The target is a resolvase/invertase-type recombinase catalytic domain-containing protein from Dactylosporangium, possibly just one domain of it.

Target sequence: MDANLPPLRAVIYLRQMTHVAECAAHADRHGYDTVDTVHDPDGVLLQELLNRAMLGELDVIVTWDYAGLPHNTVPRVELVEQSR

The site combined the end of a helix with neighboring loops, and the binder was an antibody Fv, numbered here sequentially along each chain.

Starting design: VH: DVQLQESGPSLVKPSQTLSLTCSVTGDSVSRGFWSWIRKFPGNRLEYMGYVNYDGGTFYNPSLKSRISITRDTSKNQYYLDLNSVTTEDTATYYCANKAFEYWGQGTLVTVSA VL: DIVLTQSPATLSVTPGNSVSLSCRASQSVSSLLHWYQQKSHESPRLLIKAASTLLSGIPSRFSGSGSGTDFTLSINSVETEDFGMYFCQQLLNLPYTFGGGTKLEIK

In the starting model, heavy-chain R31 lay against target L5 and L8 and hydrogen-bonded to the P6 backbone. Heavy-chain F33 and Y53 covered the target loop bearing T73, V74 and R76, while heavy-chain K98 touched target V74 and hydrogen-bonded to the A53 backbone. Light-chain L32, A50 and Y96 gathered around N51, M54 and L55 of the target helix. All structures and binding effects described here were computed, and experiments would be needed to confirm them.

## Heavy-chain A99S

Heavy-chain A99, in CDR-H3, only grazed target L55. The A99S variant's affinity was estimated to be lower than that of the starting design, which remained the parent, the best design so far.

No reliable pose emerged. A hydroxyl may have been costly to shield from water beside a leucine, which offers no side-chain hydrogen-bonding partner.

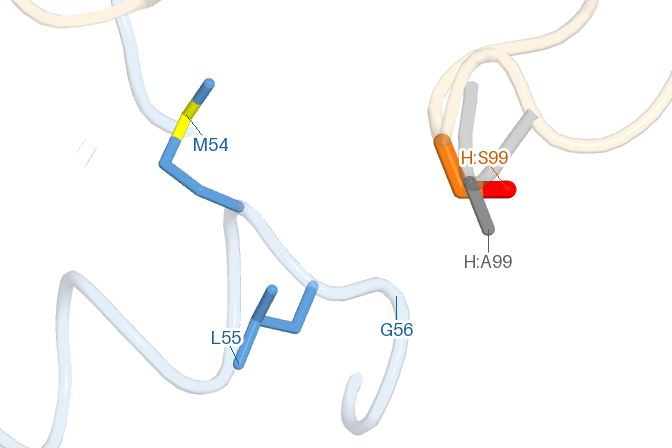
Heavy-chain A99S is shown with the old side chain in gray, the new one in orange, and target M54, L55 and G56 in blue. Dashes in these pictures mark polar contacts in a single prediction; the text counts only contacts that most of the models share.

## Heavy-chain F33L

Heavy-chain F33, in CDR-H1, rested on target T73 and V74. The calculations indicated that F33L was roughly neutral toward complex formation, and the parent was kept.

Leucine retained the contact with V74 but not T73, suggesting that hydrophobic cover for the valine was the more useful part of the interaction.

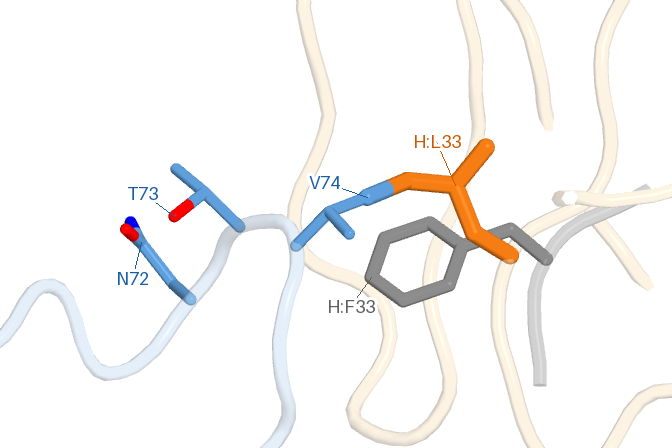
Heavy-chain F33L is shown with target N72, T73 and V74.

## Heavy-chain G32H and F33W

This variant enlarged two CDR-H1 neighbors: G32, which had no persistent target contact, and F33, on target T73 and V74. Carrying G32H and F33W, the modelled complex appeared far more stable, and it became the parent.

Heavy-chain H32 packed against target D59 and hydrogen-bonded to it, while W33 spanned target M54 and V74. The pose shifted, bringing heavy-chain Y50 onto target V74, heavy-chain A99 onto target L55, and heavy-chain K98 near the like charge of target R9. A polar partner for the aspartate and a ring broad enough to bridge helix and loop could both have helped, but neither mutation was tested alone.

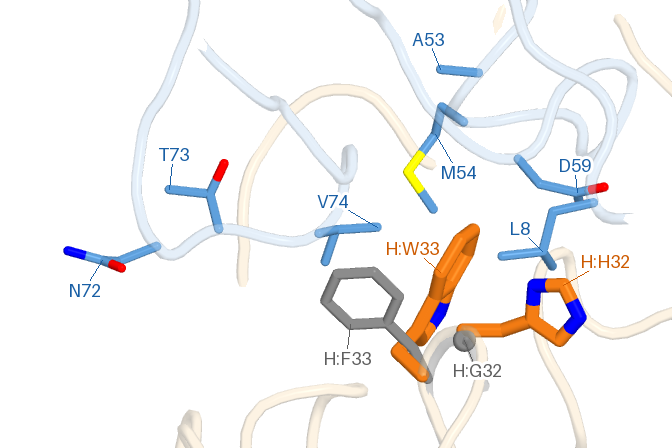
Heavy-chain G32H and F33W are shown with target residues including M54, D59, T73 and V74.

## Heavy-chain Y53W

Heavy-chain Y53, in CDR-H2, leaned on target R76. For Y53W, the prediction was essentially unchanged binding, so the parent stayed.

Tryptophan kept R76 and also reached target V74. That valine was already covered by heavy-chain W33 and Y50, so further contact may have added little.

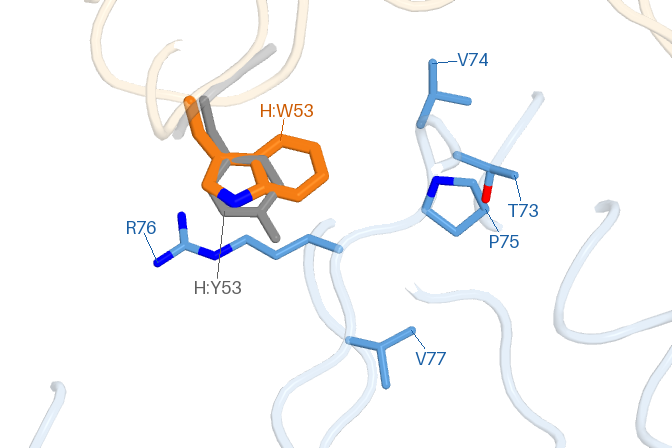
Heavy-chain Y53W is shown beside target residues T73 through V77.

## Heavy-chain A99N with light-chain H34F

Both positions faced target L55: heavy-chain A99 packed against it, and light-chain H34, in CDR-L1, brushed it. With A99N and H34F, affinity was estimated to be far below the parent's, and both were dropped.

The new side chains settled on target M54 in a shifted pose. Heavy-chain W33 and light-chain Y96 lost that methionine, and light-chain L32 moved onto it from L55. New contacts, from heavy-chain W33 to target P75 and a hydrogen bond from light-chain K49 to the target L55 backbone, apparently could not compensate for the disturbed helix packing.

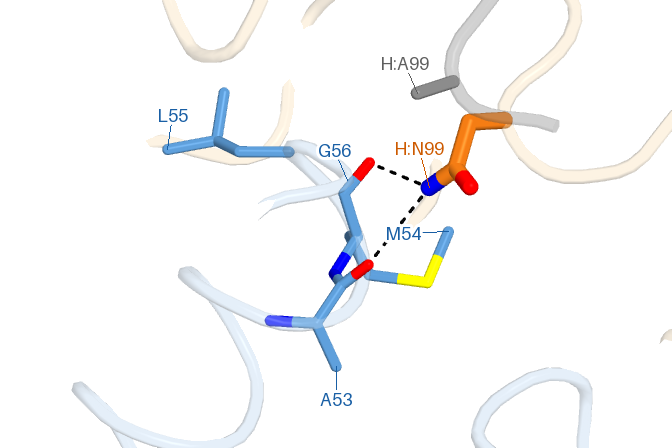
Heavy-chain A99N is shown with target A53, M54, L55 and G56.

## Heavy-chain K98S and E101L with light-chain L91W

In CDR-H3, heavy-chain K98 sat near target R9 and heavy-chain E101 had no consistent contact; light-chain L91, in CDR-L3, touched target M54. The calculations indicated that K98S, E101L and L91W together strongly disfavored complex formation, and none was kept.

The variant could not be placed with confidence. Any relief of charge repulsion was seemingly outweighed, perhaps by tryptophan crowding M54, though the three effects could not be separated.

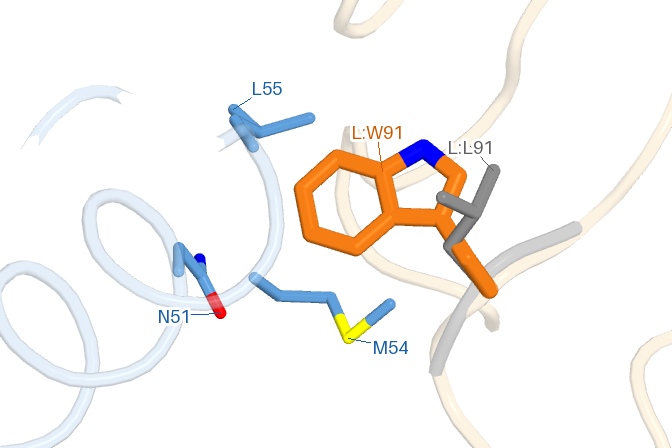
Light-chain L91W is overlaid on the parent's pose with target N51, M54 and L55.

## Heavy-chain R31K with light-chain L92F and Y96N

Heavy-chain R31, in CDR-H1, held target L5, L8 and the P6 backbone. In light-chain CDR-L3, L92 skimmed target Q47 and Y96 lay on target M54. Carrying R31K, L92F and Y96N, the complex was predicted to be much less stable, and the parent stood.

There was no dependable pose to inspect. Lysine preserves the charge but lacks arginine's flat guanidinium group, and asparagine offers methionine much less surface than tyrosine does. Either could have contributed, as could L92F.

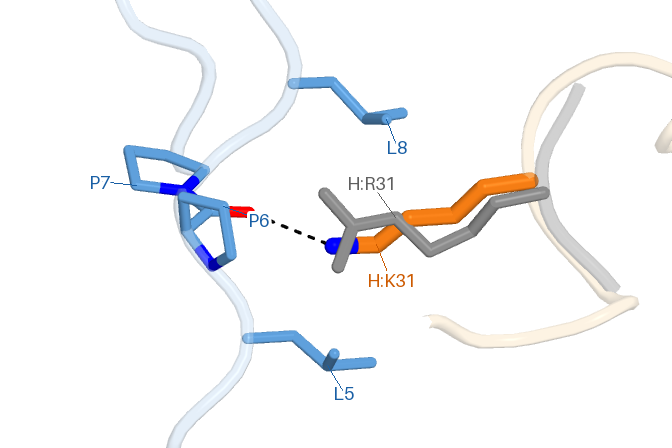
Heavy-chain R31K is shown with target L5, P6, P7 and L8.

## Heavy-chain R31W

Here the only change was to the arginine lying along target L5, P6 and L8. The prediction for R31W was sharply reduced binding, and arginine stayed.

The pose was uncertain, but this single mutation showed that the position mattered in the model. Tryptophan can pack against leucines, so the likelier difficulty was matching arginine's reach, charge or backbone hydrogen bond with a rigid ring.

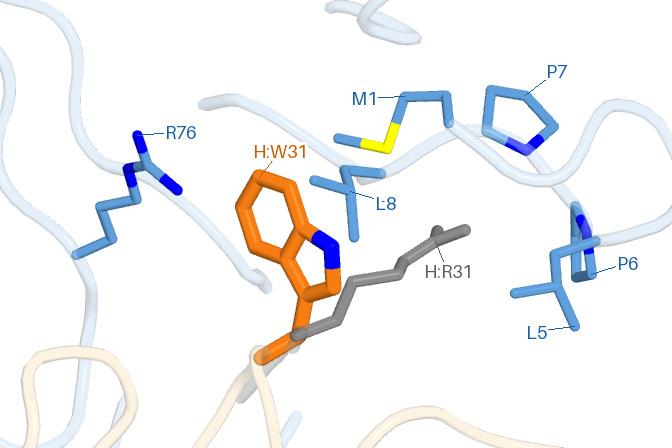
Heavy-chain R31W is shown with target M1, L5 through L8, and R76.

## Heavy-chain R31Y and K98D

Two heavy-chain positive charges were replaced: R31, on the target's L5 to L8 loop, and K98, near target R9. The affinity of the variant with R31Y and K98D was estimated to be much lower than the parent's, and it was set aside.

No trustworthy pose was found. An aspartate near R9 might seem attractive, but losing R31 could have masked any benefit, and the charge reversal may itself have been harmful.

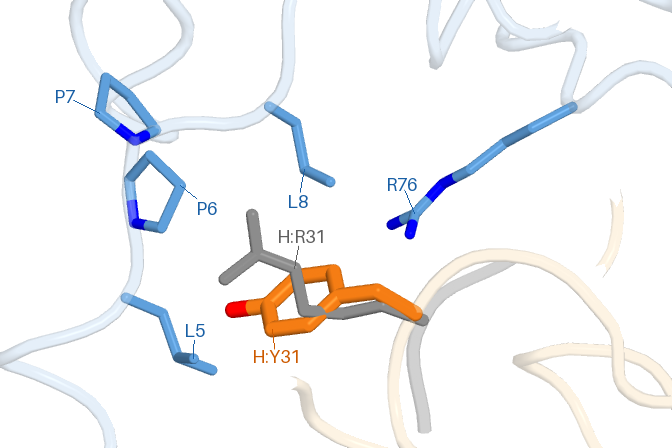
Heavy-chain R31Y is overlaid on the parent's pose with target L5 through L8 and R76.

## Heavy-chain R31V with light-chain L91D

Heavy-chain R31 contacted target L5, P6 and L8, and light-chain L91 contacted target M54. The calculations indicated that R31V with L91D heavily disfavored complex formation, leaving the parent in place.

The binding geometry was unresolved. Valine's side chain cannot donate a hydrogen bond, and aspartate would put a charge against methionine, so both mutations plausibly carried a cost.

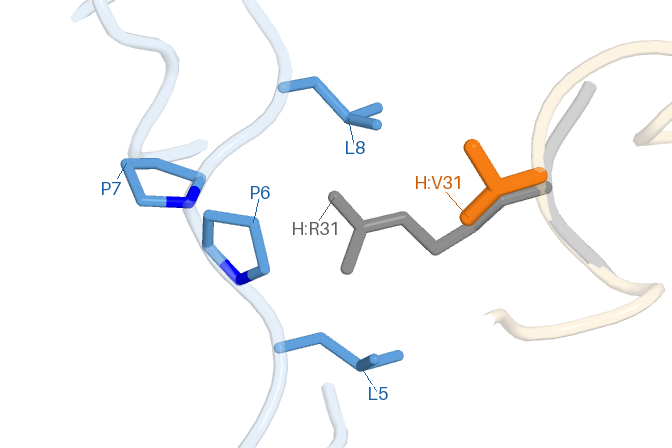
Heavy-chain R31V is shown with target L5, P6, P7 and L8.

## Heavy-chain G26Y and Y53W with light-chain L33F

Heavy-chain G26, in CDR-H1, grazed target L5, and heavy-chain Y53 rested on target R76. Light-chain L33, in CDR-L1, made no lasting target contact. Carrying G26Y, Y53W and L33F, the modelled complex appeared more stable, and all three passed into the new parent.

The contacts did not explain the gain: Y26 still only grazed L5, W53 lay on R76, and light-chain F33 stayed off the target. Since Y53W alone had been neutral, one or both of the others probably contributed, perhaps by steadying the antibody's loops.

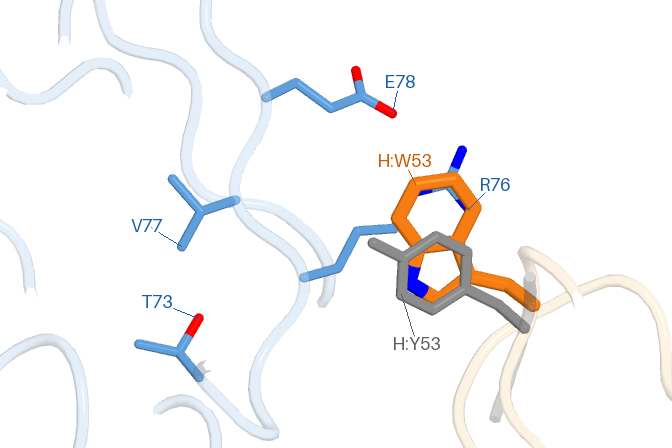
Heavy-chain Y53W is shown with target T73, R76, V77 and E78.

## Heavy-chain S28G and R31Y

Within CDR-H1, S28 lightly touched target L5, while R31 engaged target L5, P6 and L8. For S28G with R31Y, the prediction was a large loss of binding, and neither was retained.

No convincing pose emerged. The result matched the other replacements of R31, although glycine may also have loosened the loop.

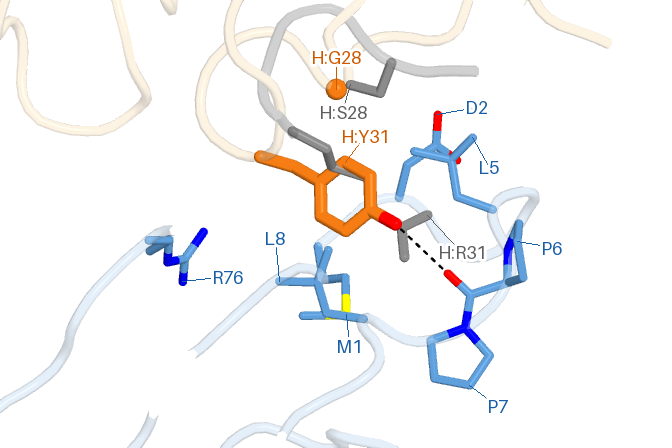
Heavy-chain S28G and R31Y are shown with target M1, D2, L5 through L8, and R76.

## Heavy-chain Y50F with light-chain L32G

Heavy-chain Y50, in CDR-H2, packed against target V74, and light-chain L32, in CDR-L1, against target N51 and L55. With Y50F and L32G, estimated affinity fell far below that of the parent, which was kept.

F50 still met V74, whereas glycine lost N51 and scarcely reached L55. Lost helix packing was the likelier cause, though a role for the tyrosine hydroxyl could not be excluded.

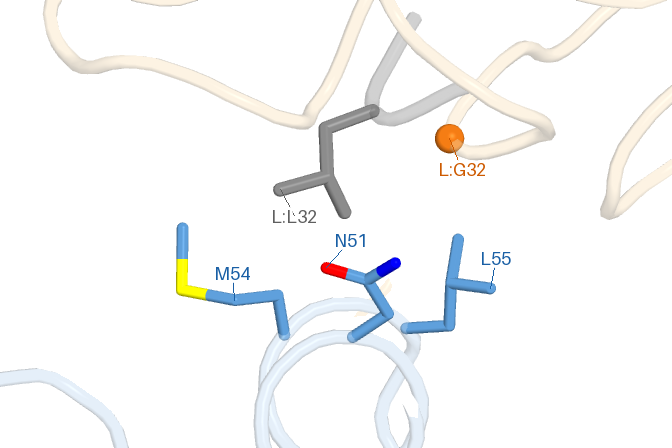
Light-chain L32G is shown with target N51, M54 and L55.

## Heavy-chain D54E

Heavy-chain D54, in CDR-H2, had no regular contact with the target. The calculations indicated that D54E favored complex formation, and this variant became the parent.

Glutamate made no steady contact either, but heavy-chain K98 gained a salt bridge to target D59. The benefit may therefore have been indirect, by a route the contacts did not reveal.

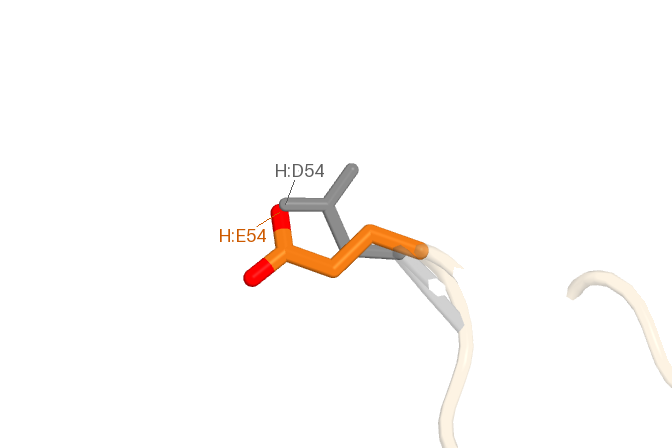
Heavy-chain D54E is shown with no target residue close enough to draw.

## Heavy-chain S28I, Y50M and W53K

Heavy-chain S28 brushed target L5, Y50 covered target V74, and W53 now lay on target P75 and R76. Carrying S28I, Y50M and W53K, the complex was predicted to be far less stable than the parent's, and the variant was dropped.

Its pose could not be established. Removing two aromatic rings from the target loop while placing a positive charge beside R76 offered a plausible explanation, but no mutation was isolated.

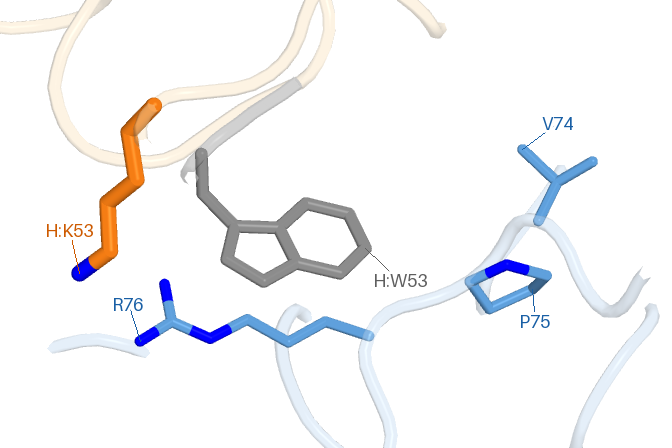
Heavy-chain W53K is overlaid on the parent's pose with target V74, P75 and R76.

## The resulting design

The best design carried heavy-chain G26Y, G32H, F33W, Y53W and D54E with light-chain L33F. It was predicted to bind far better than the starting design, through a confidently modelled interface.

Final sequence: VH: DVQLQESGPSLVKPSQTLSLTCSVTYDSVSRHWWSWIRKFPGNRLEYMGYVNWEGGTFYNPSLKSRISITRDTSKNQYYLDLNSVTTEDTATYYCANKAFEYWGQGTLVTVSA VL: DIVLTQSPATLSVTPGNSVSLSCRASQSVSSLFHWYQQKSHESPRLLIKAASTLLSGIPSRFSGSGSGTDFTLSINSVETEDFGMYFCQQLLNLPYTFGGGTKLEIK

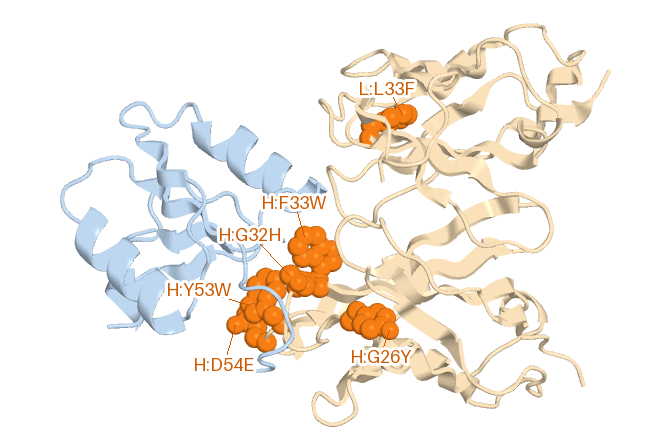
The whole final complex is shown with the target in pale blue, the binder in pale orange, and side chains that differ from the start as orange spheres.

The predictions favored arginine at heavy-chain 31, lying against target L5 and L8 and bonding to the P6 backbone. Every variant that replaced it fared far worse, though only R31W tested the position alone. At target D59, the favored design offered polar partners, heavy-chain H32 and K98, despite the lysine's proximity to target R9.

Elsewhere the predictions favored hydrophobic cover. Heavy-chain W33 bridged target M54 and V74, while light-chain L32, A50 and Y96 and a small heavy-chain A99 enclosed the helix end. Heavy-chain Y50 and light-chain L94 covered target V74, and either tyrosine or tryptophan at heavy-chain 53 suited target R76.

Besides replacing R31, the calculations argued against a polar residue at heavy-chain 99. With less certainty, because the mutations came in groups, they also discouraged shrinking light-chain L32 or Y96, adding bulk or charge at light-chain 91, replacing heavy-chain K98, and removing the aromatic rings at heavy-chain 50 and 53.